The target is a type II toxin-antitoxin system RelE/ParE family toxin.

Target sequence: MFNLELSPDAFKFLKKSTKEVVSRVMNKIDKLREEPFPSDVKRIVNRKEKIFRVRVGDYRIQYIVDQTKNTIIISQIAKRARAY

Starting antibody Fv, numbered sequentially along each chain (H: heavy, L: light; target residues take no prefix): VH: QVQLQQSGPRLVRPSQTLSLTCAISGDSVKTKYVYWSWIRQSPSRGLEWLGRTLLLLRWHDDYAVSVKSRITVNPDTSRNQFTLQLNSVTPEDTALYYCARLPYRLYTISGFFDYWGQGTLVTVSS VL: QSALTQPASVSGSPGQSITISCTGTSSDVGDDSYVSWYQQHPDKAPKVLLYEVSKRPSGVSSRFSGSKSGNTASLTISGLQAEDQADYHCSSEIGSDYIVFGGGTKLTVL

Computed backbone of the complex, before any changes:
Amino acid sequence: MFNLELSPDAFKFLKKSTKEVVSRVMNKIDKLREEPFPSDVKRIVNRKEKIFRVRVGDYRIQYIVDQTKNTIIISQIAKRARAY
Amino acid sequence: QVQLQQSGPRLVRPSQTLSLTCAISGDSVKTKYVYWSWIRQSPSRGLEWLGRTLLLLRWHDDYAVSVKSRITVNPDTSRNQFTLQLNSVTPEDTALYYCARLPYRLYTISGFFDYWGQGTLVTVSS
Amino acid sequence: QSALTQPASVSGSPGQSITISCTGTSSDVGDDSYVSWYQQHPDKAPKVLLYEVSKRPSGVSSRFSGSKSGNTASLTISGLQAEDQADYHCSSEIGSDYIVFGGGTKLTVL
């Protein structure tokens, strides 16, 4: 199971969210910690960084997988309409 | 077991800077999702939260609006402690000062102050 | 002063139940906000009794219970004992950035 790190933006998003949204997002994050490359994952093309994206309802989660430290870094959580 | 040990002066003159230290044993100031906080207490105002610091990818601070222009909370990872600086003090800053630990629970977006320092009574007077 | 309103004092006899209120706004107490309660004996630091409105940490007696209705959180102490004589403080987190305490309630056991 991967360790979890949250960016400041992701942490602040969770703190401002309703309990229902937090529960849904954190459940998806827990599944990523068990399997960081689920079938619904999308890789954002970036020559210098491997950024991955998954969806939870109206929200998307962007993250980085550091396999050397066994860590998932959640870089952003946002509504789909804003972030695609 | 976590213990918070406070130190610092008990008398400070008006207009000077109040500085207090909270040394941590049984935990690390670098522990993720733990707020390291300062709270003061006076008969007229009761318990008053002043501010906190938190380590994520970098250090983040939150301060009470009433003191935001004068306060700094600094972590010191090499000494495993954190400090309070309150600038430009007045007699109204006379209070019993506590440091306290608040482990934040991501899944419920909640936490409580589980360990407190012993308290430091600071008097601001000429 | 404090954004959370508590009665200044309450009293009760041993064996009785008493309730201490903590009233705020919808953003302090009413919406998704969580309330915590702290007990403080003279010359001692506060000690948590309840968090998330009604949850007890390990080691806290089941005589302490909590609830919330509308913009008011309540601490109930059943089977009142002399050792319960203390100050009681509620707290809530405002948004993601600010913690507020109630003014405190002095409980006297008669």
């Amino acid at each position: 199971m991967f360790n979890l790190e949250l960016s400041p933006d992701a942490f602040k998003f969770l703190k401002k969210s309703t309990k229902e949204v937090v529960s849904r997002v954190m459940n998806k994050i827990d599944k990523l910690r068990e399997e960081p490359f689920p079938s619904d994952v999308k890789r954002i093309v970036n020559r210098k960084e491997k950024i991955f994206r998954v969806r939870v309802g109206d929200y998307r989660i962007q993250y980085i997988v550091d396999q050397t430290k066994n860590t998932i870094i959640i870089s952003q959580i946002a509504k789909r309409a804003r972030a695609y | 077991q976590v213990q918070l040990q406070q130190s610092g002066p008990r008398l400070v003159r008006p207009s000077q800077t109040l500085s207090l230290t909270c040394a941590i044993s049984g935990d690390s100031v670098k522990t993720k999702y733990v707020y390291w906080s300062w709270i003061r207490q006076s008969p007229s105002r009761g318990l008053e939260w002043l501010g906190r610091t938190l380590l994520l990818l970098r250090w983040h601070d939150d301060y009470a609006v009433s003191v935001k222009s004068r306060i700094t909370v600094n972590p010191d990872t090499s000494r495993n402690q954190f400090t309070l600086q309150l600038n430009s003090v007045t007699p109204e800053d006379t209070a019993l000062y506590y440091c306290a630990r608040l482990p934040y629970r991501l899944y419920t977006i909640s936490g409580f102050f589980d360990y407190w320092g012993q308290g430091t009574l600071v008097t601001v007077s000429s | 002063q404090s954004a959370l309103t508590q009665p200044a004092s309450v009293s009760g006899s041993p064996g009785q139940s008493i309730t201490i209120s903590c009233t705020g706004t919808s953003s302090d107490v009413g919406d998704d906000s969580y309330v915590s309660w702290y007990q403080q004996h003279p010359d001692k630091a506060p000690k948590v009794l309840l968090y998330e409105v009604s949850k007890r940490p390990s080691g806290v007696s089941s005589r302490f219970s909590g609830s919330k209705s509308g913009n008011t959180a309540s601490l109930t102490i059943s089977g009142l004992q002399a050792e319960d004589q203390a100050d009681y403080h509620c707290s809530s987190e405002i948004g993601s950035d600010y913690i507020v305490f109630g003014g405190g309630t002095k409980l006297t056991v008669l």

All structures and binding outcomes here are computer predictions, not measurements.

Q: True or false: asparagine in place of H:Leu56, with glutamate in place of L:Asp97, strengthens predicted binding.

A: False; predicted binding weakens, so the starting design remains the template, the best design so far. In CDR-H2, H:Leu56 rests against the target's Pro8 and Phe11, while L:Asp97 in CDR-L3 only grazes Lys12. The variant cannot be placed reliably. A polar amide probably suits that hydrophobic patch poorly, but the substitutions are not tested apart.

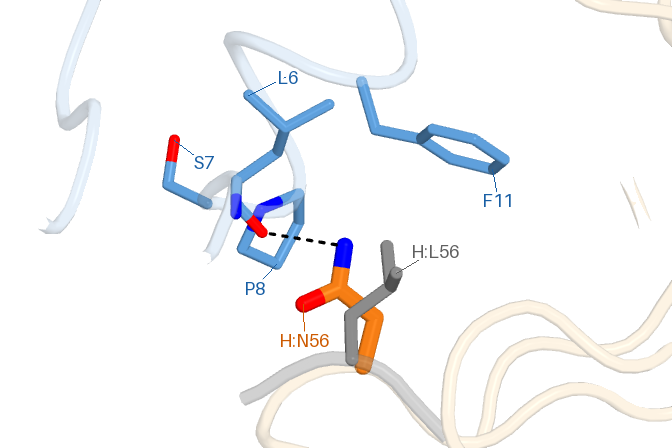
Asparagine in place of H:Leu56 near Pro8 and Phe11, with the old side chain gray, the new one orange and target residues blue. Only one of the repeated predictions is pictured each time, with dashes for its possible hydrogen bonds; the description keeps to bonds found in a majority of the models.

Q: Any predicted binding benefit from arginine in place of H:Tyr104?

A: None; it is a predicted liability. This CDR-H3 tyrosine lies against Phe11 and Lys15. The arginine's position is uncertain, but trading an aromatic ring for a positive charge beside a lysine is plausibly unfavorable.

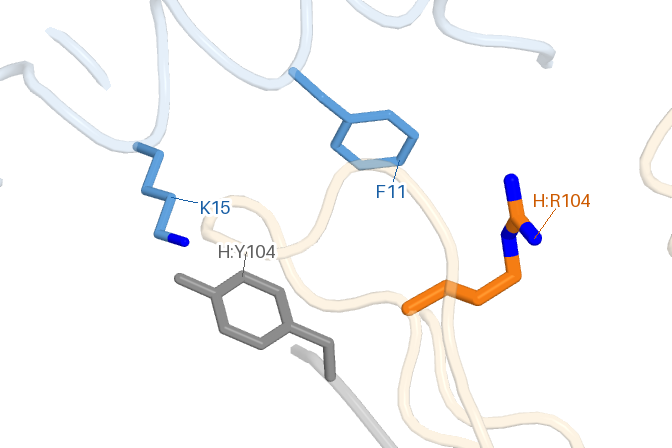
Arginine in place of H:Tyr104, with Phe11 and Lys15.

Q: How does arginine in place of H:Leu56 compare with the template in predicted affinity?

A: It falls short. Leucine covers Pro8 and Phe11, whereas the arginine variant has no dependable binding arrangement. This substitution stands alone, so it suggests more directly that the patch prefers a nonpolar partner.

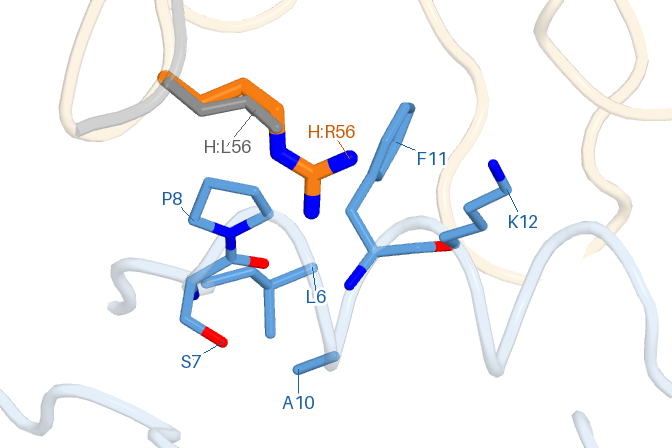
Arginine in place of H:Leu56, laid onto the template's pose near Pro8, Phe11 and Lys12.

Q: Say we put phenylalanine in place of H:Tyr107 and arginine in place of L:Tyr34. Gain, loss, or no real change?

A: No real change is predicted, and the template stays. In CDR-H3, phenylalanine keeps the tyrosine's contact with Met26 but lacks the hydroxyl that hydrogen-bonds to Asp30. In CDR-L1, arginine gives up the tyrosine's contact with Lys19 and merely brushes Lys15 and Ser17. H:His60 also leaves Pro8. These contacts seem dispensable, unless opposing effects cancel.

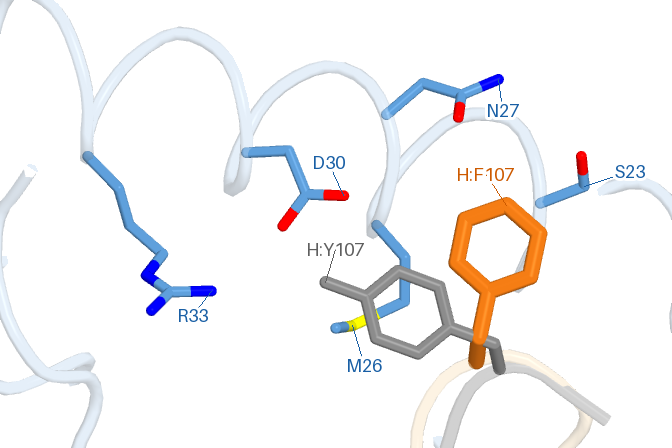
Phenylalanine in place of H:Tyr107, near Met26 and Asp30.

Q: True or false: glutamine in place of H:Lys32, with arginine in place of H:Leu56, improves modelled binding.

A: False; modelled binding gets weaker. H:Lys32 in CDR-H1 forms a salt bridge with Glu5, which neutral glutamine cannot reproduce, and the variant's contacts are unresolved. Because arginine beside Pro8 and Phe11 already hurts by itself, the salt bridge's worth remains unknown.

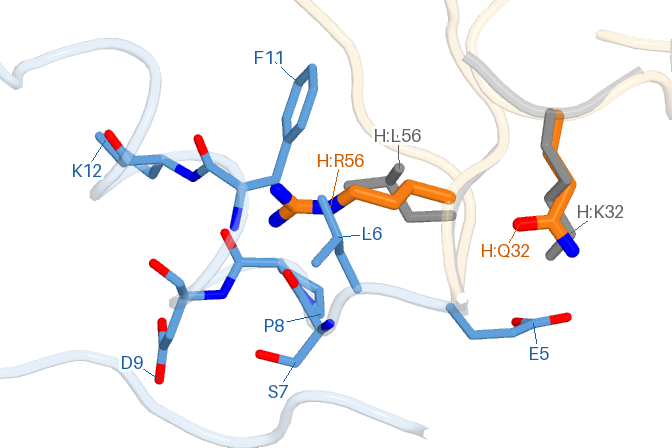
Glutamine in place of H:Lys32 and arginine in place of H:Leu56, laid onto the template's pose near Glu5, Pro8 and Phe11.

Q: Any binding benefit expected from glycine in place of L:Ser96?

A: Yes, a predicted benefit, and this variant becomes the template. The CDR-L3 serine touches Lys15 and hydrogen-bonds to it through its own backbone; glycine keeps only the bond. Elsewhere, H:Arg58 meets Pro8 and the L:Asp31 backbone bonds to Lys19. Removing the side chain may let the loops settle more comfortably.

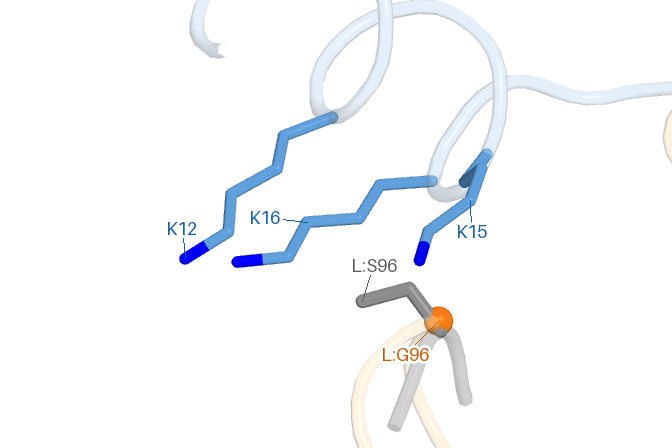
Glycine in place of L:Ser96, near Lys12, Lys15 and Lys16.

Q: How does asparagine in place of H:His60, plus tryptophan in place of L:Asp97, compare with the template?

A: Its predicted affinity falls short. In this template, H:His60 in CDR-H2 has no steady target partner and L:Asp97 only skims Lys16. The variant yields no trustworthy placement. Replacing an acid with a bulky ring near a lysine could be costly, though either substitution may be responsible.

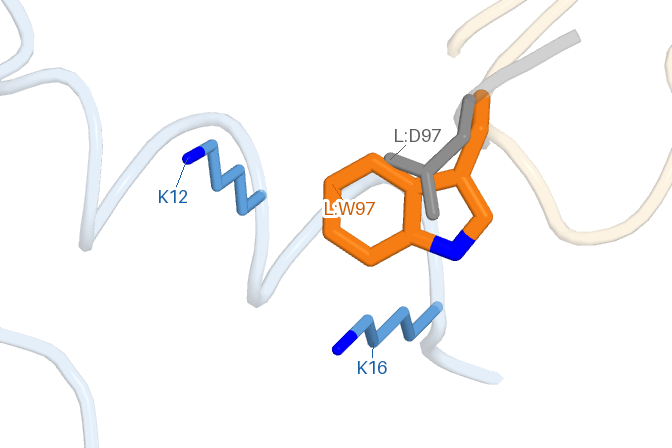
Tryptophan in place of L:Asp97, near Lys12 and Lys16.

Q: Say the binder carries alanine in place of L:Gly95. Gain, loss, or no real change?

A: A large predicted loss. This CDR-L3 glycine hardly reaches Lys16, and the alanine variant cannot be positioned with confidence, so contacts do not explain the result. The loop may need a backbone shape that glycine adopts more easily.

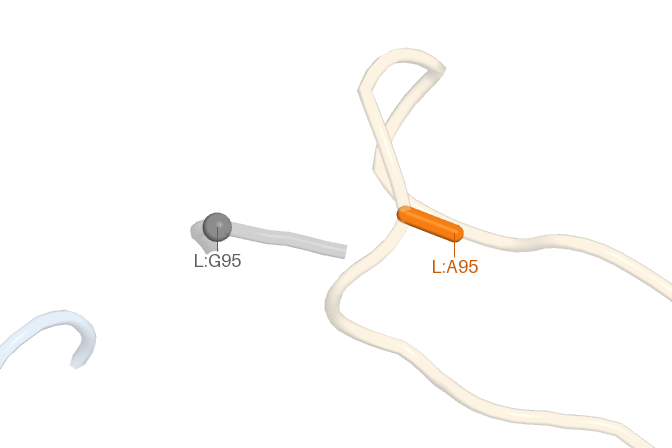
Alanine in place of L:Gly95, laid onto the template's pose, with no target residue close enough to draw.

Q: True or false: phenylalanine in place of H:Tyr35 strengthens computed binding.

A: False; computed binding weakens. This CDR-H1 tyrosine touches Phe11 and hydrogen-bonds to Lys15. The new contacts are uncertain, but only the hydroxyl is removed, which suggests that the bond to Lys15 matters.

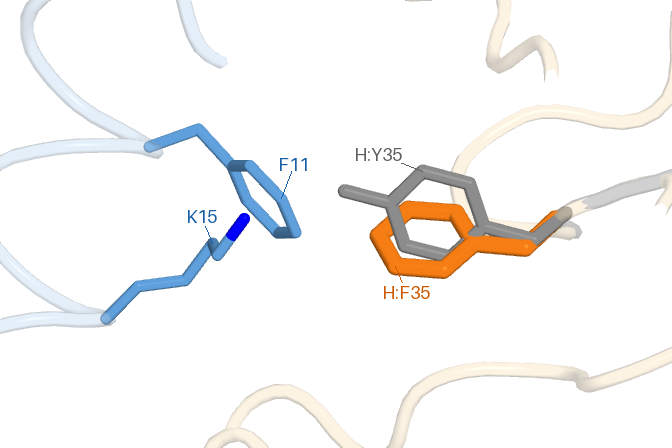
Phenylalanine in place of H:Tyr35, with Phe11 and Lys15.

Q: Any predicted benefit from glutamine in place of H:Tyr107?

A: Yes, predicted binding improves, and glutamine joins L:Gly96 in the template. Tyrosine lies against Met26 and Asp30 and hydrogen-bonds to the latter; glutamine just grazes Val22 and Met26. H:Tyr33 gains contact with Phe11 but loses its bond to the Leu4 backbone, while H:Leu57 leaves Ile73 and H:Arg58 leaves Pro8. These changes do not readily explain the gain, although a smaller residue may let the binder sit better around Phe11.

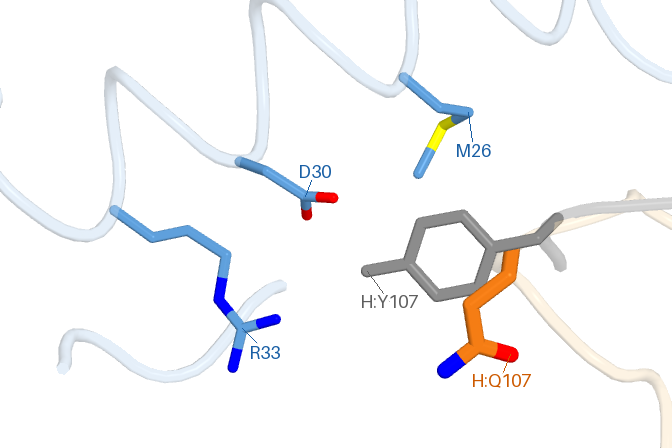
Glutamine in place of H:Tyr107, near Met26, Asp30 and Arg33.

Q: How does arginine in place of H:Leu56 compare with this updated template?

A: It falls far short in predicted affinity. Leucine still covers Pro8 and Phe11, and arginine again leaves the complex poorly defined. The apparent need for a hydrophobic side chain persists in the new background.

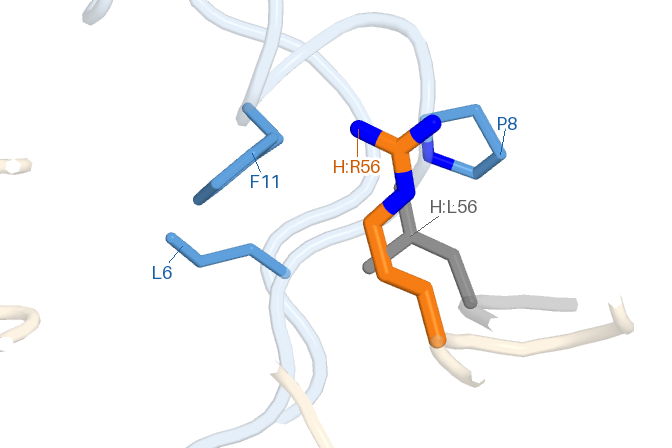
Arginine in place of H:Leu56, near Leu6, Pro8 and Phe11.

Q: Say we put arginine in place of L:Gly96. Gain, loss, or no real change?

A: A large loss in modelled binding. The backbone bond to Lys15 survives, and arginine adds contact with Lys15 and Lys16, but it brings a positive charge close to Lys16. Repulsion and crowding probably outweigh the extra contact.

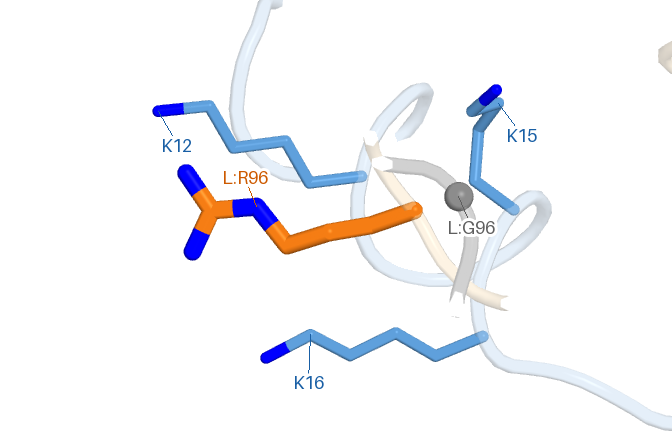
Arginine in place of L:Gly96, near Lys12, Lys15 and Lys16.

Q: True or false: leucine in place of H:Tyr33 strengthens predicted binding.

A: False; binding is predicted to weaken. This CDR-H1 tyrosine hydrogen-bonds to the Leu6 backbone and nestles against Leu6 and Phe11, while leucine retains only Phe11. Elsewhere, H:Leu106 picks up Leu6 and Phe11, and L:Asp32 leans on Lys19 as L:Asp31 loses its bond to it. The added contacts apparently cannot replace a ring that both fills space and anchors to the backbone.

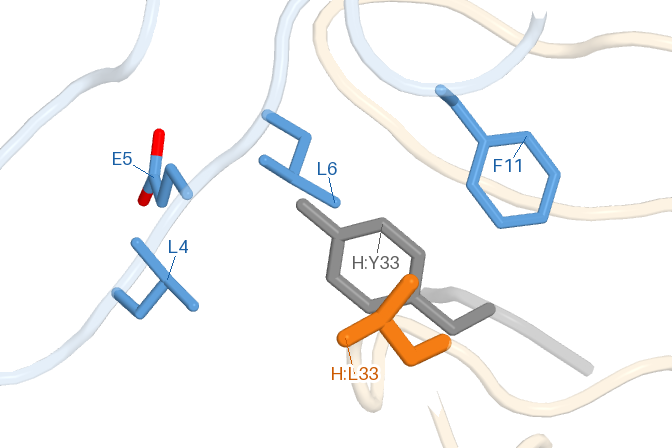
Leucine in place of H:Tyr33, near Leu4, Leu6 and Phe11.

Q: Any binding benefit expected from tyrosine in place of H:Leu55, together with aspartate in place of L:Val53?

A: Yes, a large predicted benefit, and both enter the template. Neither leucine nor tyrosine at this CDR-H2 position touches the target steadily. Nor does the valine in CDR-L2, but aspartate there forms a salt bridge with Lys19. That charge pairing is a plausible explanation, although neither substitution is tested alone.

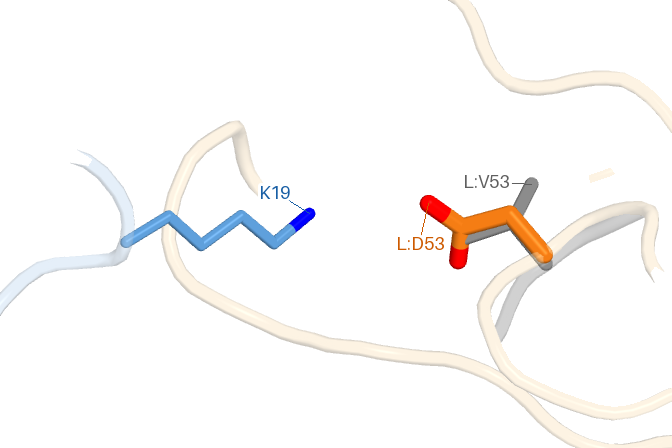
Aspartate in place of L:Val53, with Lys19.

Q: How does phenylalanine in place of H:Tyr33, plus serine in place of L:Gly96, compare with the template?

A: Its computed affinity falls far short. Phenylalanine still touches Leu6 and Phe11 but loses the hydrogen bond to the Leu6 backbone. Serine keeps the backbone bond to Lys15 and presses against Lys15 and Lys16. H:Leu56 leaves Pro8, and L:Gly95 loses a backbone bond to Lys16. New contacts from H:Lys32 to the Leu4 backbone, H:Leu57 to Ser7 and H:Ile109 to Phe11 do not compensate. Serine has already fared worse than glycine here, so the missing hydroxyl cannot take all the blame.

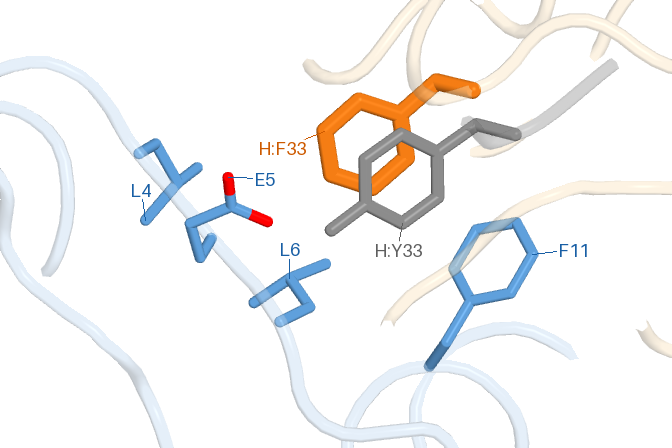
Phenylalanine in place of H:Tyr33, near Leu4, Leu6 and Phe11.

Q: Say the binder carries methionine in place of H:His60. Gain, loss, or no real change?

A: A predicted loss. Histidine touches Pro8 in the current template, and methionine reaches both Pro8 and Lys12. However, H:Arg58 now sits near Lys12, and repulsion between them may outweigh the added contact.

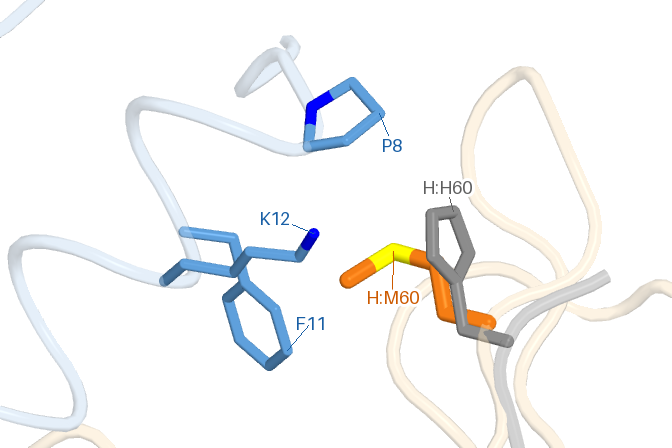
Methionine in place of H:His60, near Pro8, Phe11 and Lys12.

Q: True or false: methionine in place of H:Tyr33, with histidine in place of L:Asp32, improves modelled binding.

A: False; modelled binding gets much weaker. Methionine keeps Phe11 but neither touches Leu6 nor bonds to its backbone. In CDR-L1, histidine keeps the aspartate's contact with Thr18 but loses its hydrogen bond to the Lys19 backbone. Each chain gives up a backbone anchor, and both losses may contribute.

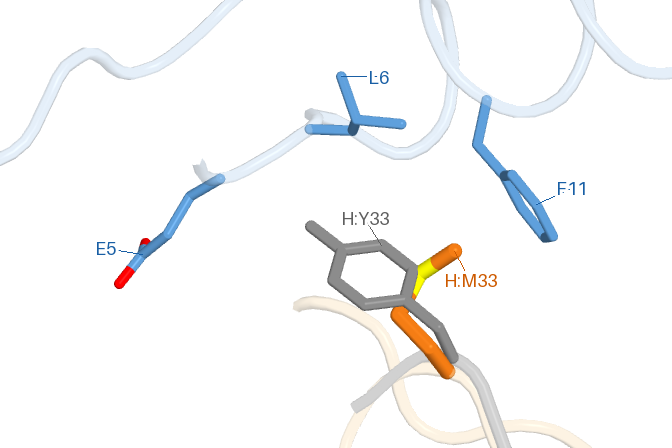
Methionine in place of H:Tyr33, near Glu5, Leu6 and Phe11.

The best design overall has glycine in place of L:Ser96, glutamine in place of H:Tyr107, tyrosine in place of H:Leu55 and aspartate in place of L:Val53. It is predicted to bind far better than the start, with a confidently modelled interface.

Final sequence: VH: QVQLQQSGPRLVRPSQTLSLTCAISGDSVKTKYVYWSWIRQSPSRGLEWLGRTLYLLRWHDDYAVSVKSRITVNPDTSRNQFTLQLNSVTPEDTALYYCARLPYRLQTISGFFDYWGQGTLVTVSS VL: QSALTQPASVSGSPGQSITISCTGTSSDVGDDSYVSWYQQHPDKAPKVLLYEDSKRPSGVSSRFSGSKSGNTASLTISGLQAEDQADYHCSSEIGGDYIVFGGGTKLTVL

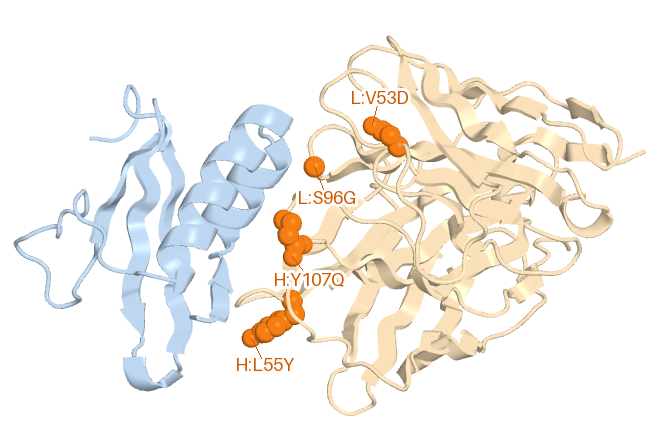
The final complex, with the target pale blue, the binder pale orange and side chains that differ from the start as orange spheres.

The predictions favor hydrophobic and aromatic cover for the target's Leu6, Pro8 and Phe11. H:Leu56, H:Tyr104 and H:Tyr33 each outperform the replacements tried, and H:Tyr33 also bonds to the target's backbone. Beside Pro8, H:His60 is preferred to methionine. H:Leu54, H:Leu57, H:Leu106 and H:Ile109 extend the nonpolar surface but are untested. At the edge near Met26, H:Gln107 does better than tyrosine.

Around the target's Lys15, Lys16 and Lys19, the predictions favor hydrogen bonds and complementary charge: the H:Tyr35 hydroxyl, the backbones of L:Gly95 and L:Gly96 and, on the evidence of paired substitutions only, L:Asp32 and L:Asp53. They disfavor arginine in place of H:Leu56, H:Tyr104 or L:Gly96, side chains on either of those CDR-L3 glycines, and the loss of the hydrogen-bonding tyrosines in CDR-H1.